A helical phenylalanine lay at the centre of this site on the GIY-YIG domain of UvrABC system protein C from Coxiella burnetii, with an arginine next to it and a strand running nearby. The binder was a nanobody (VHH). All structures and binding effects described here were computed rather than measured.

Target: TGSGVYQMQDAQGKVIYVGKARNLQKRVSSYFRRQLDSKTQAMMAQVQSIQTTITRNENEALLLEASFIKQFRPRYNV

Starting nanobody: QVQLVESGGGLVQAGGSLRLSCAASGFTSNIFSMGWYRQAPGKQRELVAAISSGGDTDYADFVEGRFTISRGNAKNTVYLQMNSLSVEDTAVYYCATLTQITATTYTYYWGQGTQVTVSS

Numbering is sequential along each chain, not an antibody scheme. In the starting model, binder Ser33, Tyr37, Ala50, Ala96, Leu98 and Tyr108 surrounded target Phe32, and binder Asp58 formed a salt bridge with target Arg33. CDR3 residues 104, 106 and 108 paired backbone to backbone with target Thr52, Ile50 and Gln48. Each candidate made one swap in the reference, meaning the best design up to that point.

## Candidate 1: Y108I

Y108I, in CDR3, was far superior by the score and became the reference. The tyrosine had rested against target Phe32, Met44, Val47 and Ile50. Isoleucine touched only Phe32 and Val47 but kept the backbone pairing with target Gln48, while binder Gln44 gained a hydrogen bond to target Ser38.

A smaller footprint therefore did better. Beta-branched side chains favor an extended backbone, so isoleucine may have supported the strand pairing while fitting more comfortably beside the target's ring.

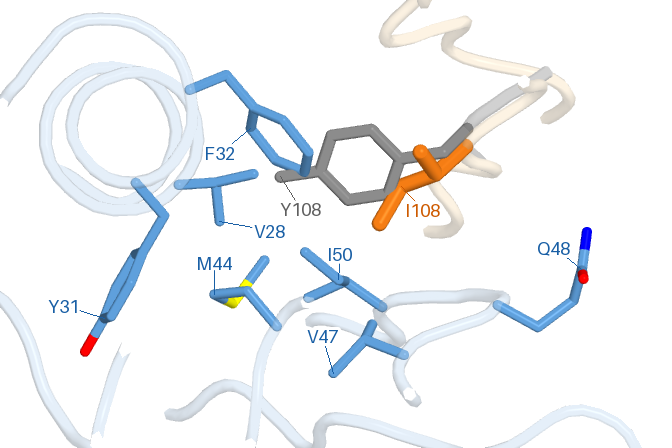
Y108I with target Phe32, Met44, Val47, Gln48 and Ile50, showing the old side chain in gray, the new in orange and target residues in blue. Here and below, any dashes link polar atoms that lie close in one sampled model; the text goes by what most predictions agree on, which may be fewer bonds.

## Candidate 2: Y106L

By the score, Y106L was far inferior, and the tyrosine stayed. This CDR3 residue had lain against target Val28 and Thr52. Leucine preserved the backbone hydrogen bond with target Ile50 but lost both side-chain contacts. The long, flat ring probably covered a surface that leucine could not reach, however hydrophobic it was.

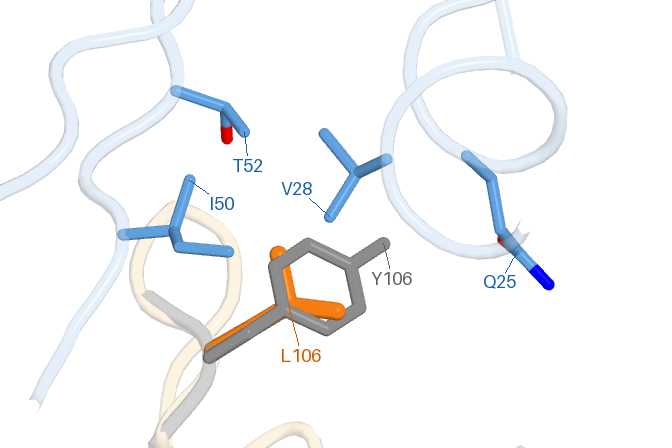
Y106L beside target Gln25, Val28, Ile50 and Thr52.

## Candidate 3: A50K

The CDR2 swap A50K proved inferior by a wide margin and was dropped. Alanine had fitted against target Arg33, and lysine put a second positive charge close to that arginine. Binder Asp58 also lost its packing against Arg33. Charge repulsion was the likely cause, perhaps with crowding where only a methyl group had been.

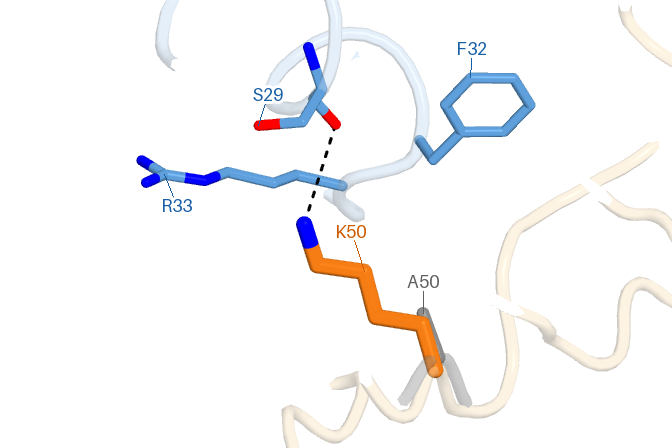
A50K near target Ser29, Phe32 and Arg33.

## Candidate 4: I108L

I108L was inferior by the score, so isoleucine remained. Leucine still touched target Phe32 and paired with Gln48, but it lost Val47, and binder Ala50 lost contact with target Arg33. Since the two side chains are isomers, the result pointed to shape: branching next to the backbone apparently suited this spot better.

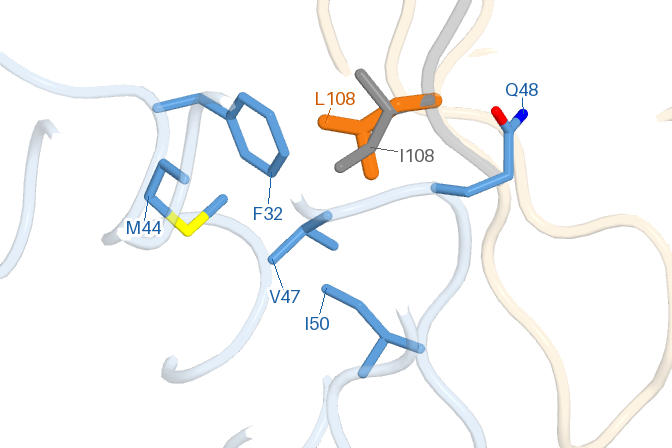
I108L among target Phe32, Met44, Val47, Gln48 and Ile50.

## Candidate 5: D56Q

D56Q, in CDR2, left the score essentially unchanged and was not kept. Both side chains merely grazed target Arg33, so this negative charge seemed to contribute little. The hydrogen bond from binder Gln44 to target Ser38 disappeared, as it had in the previous three candidates. Its loss at no cost here made it a poor explanation for those setbacks.

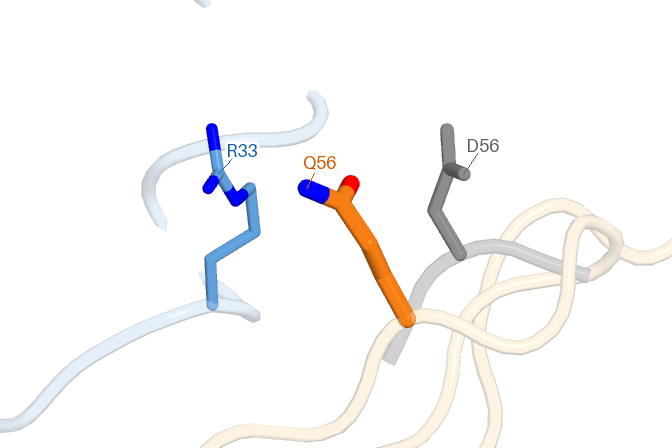
D56Q next to target Arg33.

## Candidate 6: D58E

With D58E, also in CDR2, the design was inferior by the score, and aspartate was retained. Aspartate had both leaned on target Arg33 and formed a salt bridge with it. Glutamate kept the contact but not the bridge. Its extra methylene presumably carried the carboxylate out of position, which shows how a swap can conserve charge and still lose an ion pair.

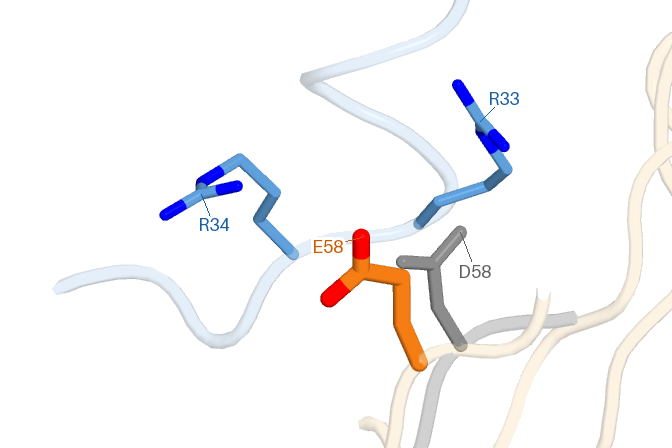
D58E with target Arg33 and Arg34.

## Candidate 7: T107V

T107V came out superior by the score and joined Y108I in the reference. Threonine and valine alike only brushed target Gln48 and Ser49, so the contacts did not explain the gain. One possibility was that replacing a hydroxyl with a methyl kept this CDR3 residue's strand-favoring shape while lowering the cost of shedding water.

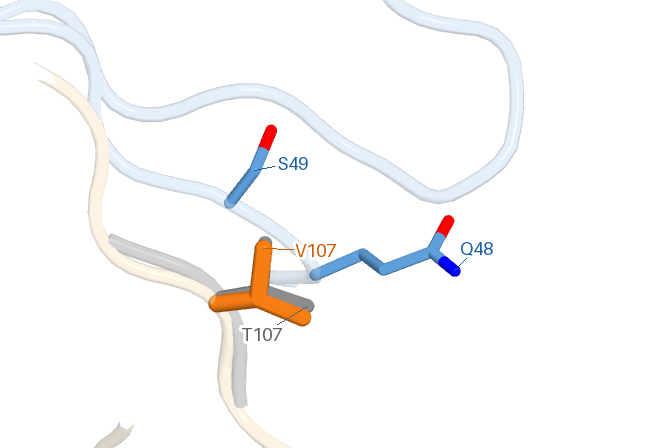
T107V alongside target Gln48 and Ser49.

## Candidate 8: Q100R

Q100R scored level with the reference and was left out. The CDR3 glutamine had made no lasting contact with the target, whereas arginine reached target Gln25 with a hydrogen bond. Such bonds compete with water, and pinning a long side chain costs flexibility, which may be why predicted binding did not improve.

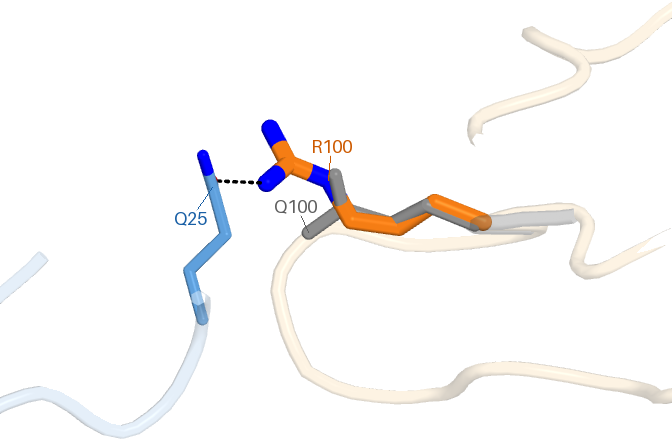
Q100R and target Gln25.

## Candidate 9: I108W

I108W was far inferior by the score and was discarded. Tryptophan kept isoleucine's contacts with target Phe32, Val47 and Gln48 and added Tyr31, Met44 and Ile50. Both aromatics tried here thus touched more of the target than isoleucine did, and both fared much worse. A plausible reading was that large rings fitted only with strain, while leucine had the right size but a less suitable shape.

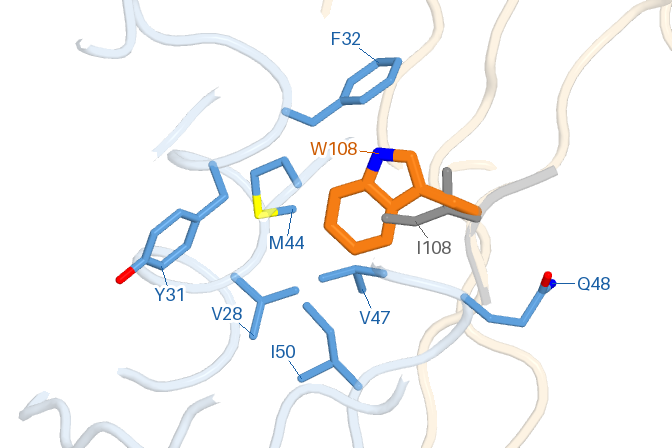
I108W amid target Tyr31, Phe32, Met44, Val47, Gln48 and Ile50.

## Candidate 10: D56F

The score rated D56F inferior, so Asp56 stayed. In the current reference, this residue's backbone formed a hydrogen bond with target Arg33, and phenylalanine had no persistent target contact at all. Glutamine had been tolerated earlier, so an exposed hydrophobic ring or the lost bond seemed a likelier cause than the missing charge.

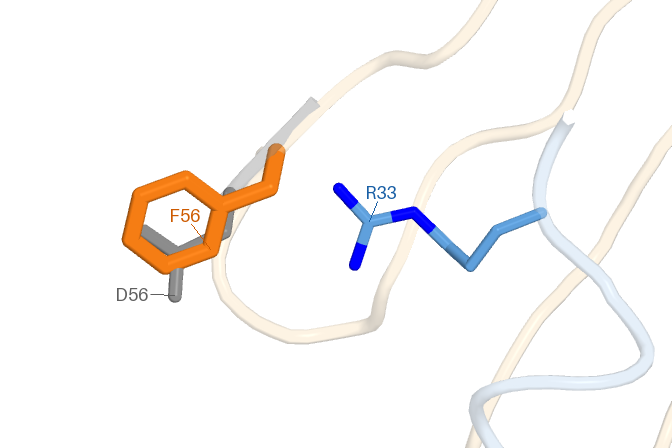
D56F near target Arg33.

## Candidate 11: F32L

F32L, a swap of the binder's own Phe32 in CDR1, was superior by the score and was carried forward. Leucine sat against target Gln25 just as phenylalanine had, and binder Tyr106 now reached Gln25 as well. The smaller side chain may have let that tyrosine settle more fully onto the helix, in which case the benefit came through a neighbor.

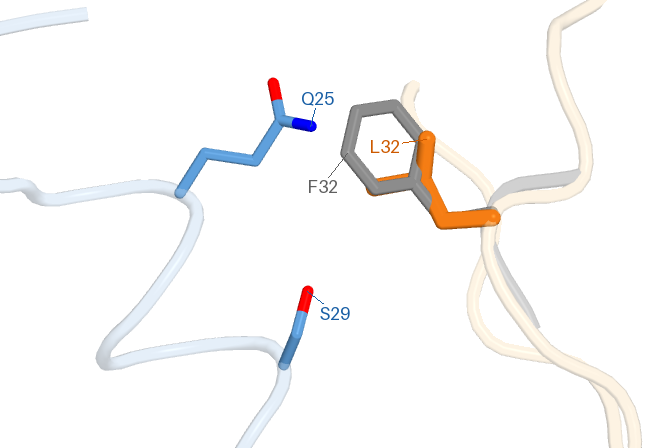
Binder swap F32L beside target Gln25 and Ser29.

## Candidate 12: D58F

D58F made no real difference to the score and was not adopted. The salt bridge with target Arg33 gave way to ring contacts with Arg33 and Arg34. Binder Ile108 gained contact with target Ile50, but binder Ser33 came away from target Phe32 and Arg33, and binder Tyr37 lost its hydrogen bond to the Phe32 backbone.

Aromatic rings can interact well with arginines, so the new packing may have offset those losses. Glutamate had given up the same bridge without such compensation.

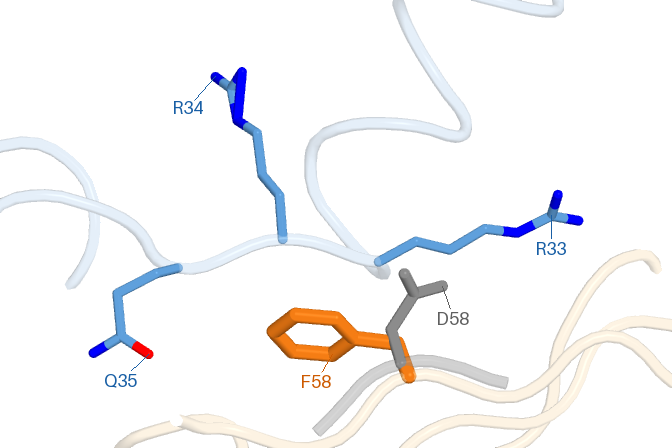
D58F with target Arg33, Arg34 and Gln35.

## Candidate 13: T97M

The CDR3 swap T97M was about even by the score, and the reference stood. Threonine had only skimmed target Phe32, and methionine found no stable partner on the target. Binder Ile108 picked up target Ile50, while binder Ser33 and Tyr37 lost packing around target Phe32. The side chain at 97 appeared to have little direct role.

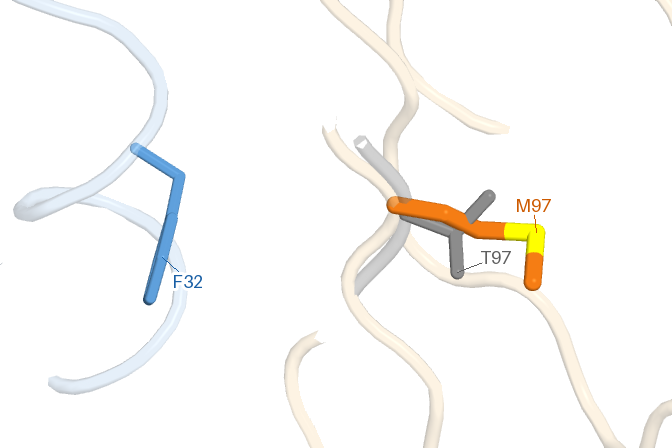
T97M near target Phe32.

## Candidate 14: S52Q

S52Q, in CDR2, roughly tied with the reference and was set aside. Glutamine lay against target Arg33, which serine had scarcely reached. Binder Asp56 gained a salt bridge to that arginine, and binder Ile108 added packing against target Gln48. However, binder Ser33 lost its contacts and Tyr37 its hydrogen bond to target Phe32, so gains and losses may have cancelled.

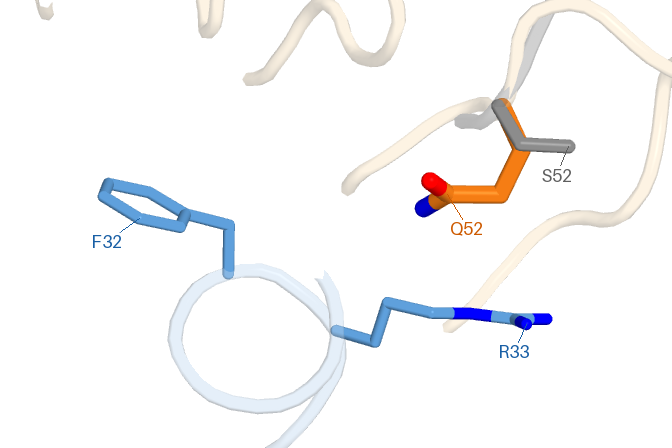
S52Q beside target Phe32 and Arg33.

## Candidate 15: I101P

The score hardly moved with I101P, and isoleucine was kept. Neither residue held a contact with the target. Proline restricts the backbone, and this part of CDR3 seemed to accept the restriction without benefiting from it.

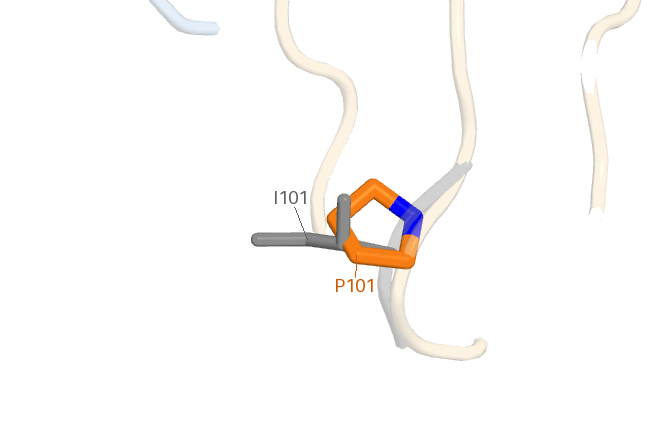
I101P, with no target residue close enough to be drawn.

## Candidate 16: S33Y

S33Y, in CDR1, was superior by the score and entered the reference. Serine had touched target Phe32 and Arg33, and tyrosine kept both while extending to Ser29. A ring can pack against a phenylalanine and offer its face to an arginine, so fuller coverage of this helix probably accounted for the gain.

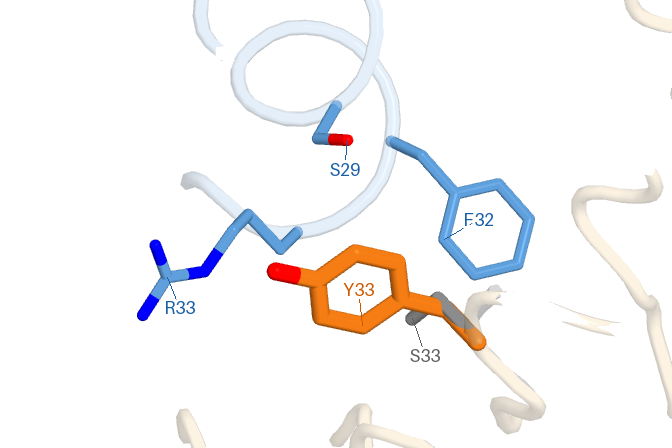
Binder swap S33Y with target Ser29, Phe32 and Arg33.

## Candidate 17: Y33K

Y33K turned out far inferior by the score, leaving tyrosine in place. Lysine still touched target Phe32 and hydrogen-bonded to the backbones of Ser29 and Phe32, but it lost contact with Arg33. That arginine also lost its salt bridge with binder Asp58 and its contact with Ala50, and binder Tyr37 no longer bonded to the target backbone.

New contacts from binder Asp58 to target Arg34 and from binder Leu47 to target Arg33 did not compensate. As with A50K, a positive charge near the arginine was the likely problem.

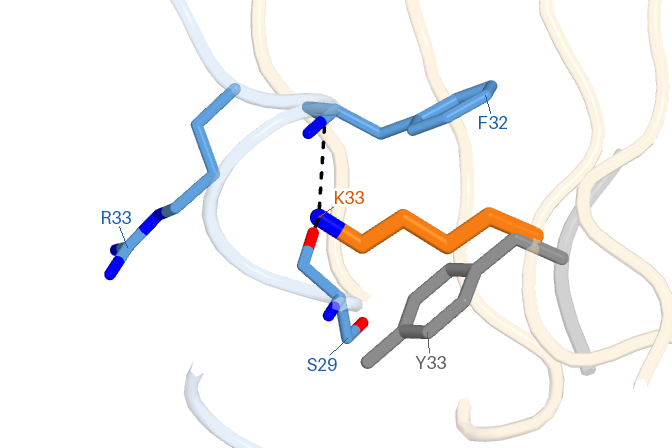
Binder swap Y33K with target Ser29, Phe32 and Arg33.

## The resulting design

The best design overall was candidate 16, which combined Y108I, T107V, F32L and S33Y. It was far superior to the start by the score, and its interface was predicted with confidence.

Final nanobody: QVQLVESGGGLVQAGGSLRLSCAASGFTSNILYMGWYRQAPGKQRELVAAISSGGDTDYADFVEGRFTISRGNAKNTVYLQMNSLSVEDTAVYYCATLTQITATTYVIYWGQGTQVTVSS

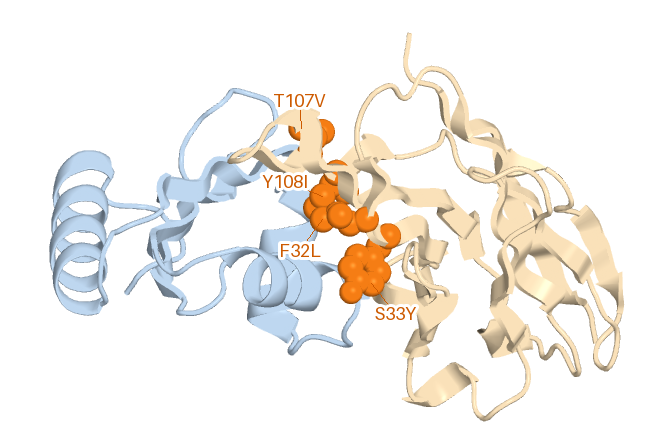
The whole final complex, with the target in pale blue, the binder in pale orange and side chains that differ from the start as orange spheres.

## What the predictions favored

Around target Phe32, the predictions favored a largely hydrophobic enclosure of binder Tyr33, Tyr37, Ala50, Ala96 and Leu98, although only positions 33 and 50 were varied. Position 33 did best with an aromatic ring, and binder position 32 preferred leucine to phenylalanine. Target Arg33 was served about equally by aspartate or phenylalanine at binder 58, and less well by glutamate.

Along the target strand, they favored CDR3 backbone pairing with tyrosine at 106 and compact, beta-branched hydrophobics at 107 and 108. In the final model Ile108 retained only its backbone bond to target Gln48, so its value may have lain more in shape than in any particular packing contact.

The main things to avoid for predicted binding were lysine near target Arg33, a large ring at 108, loss of the ring at 106 and an unpartnered hydrophobic ring at 56. Extra contacts alone were a poor guide, since several swaps added them and scored the same or worse.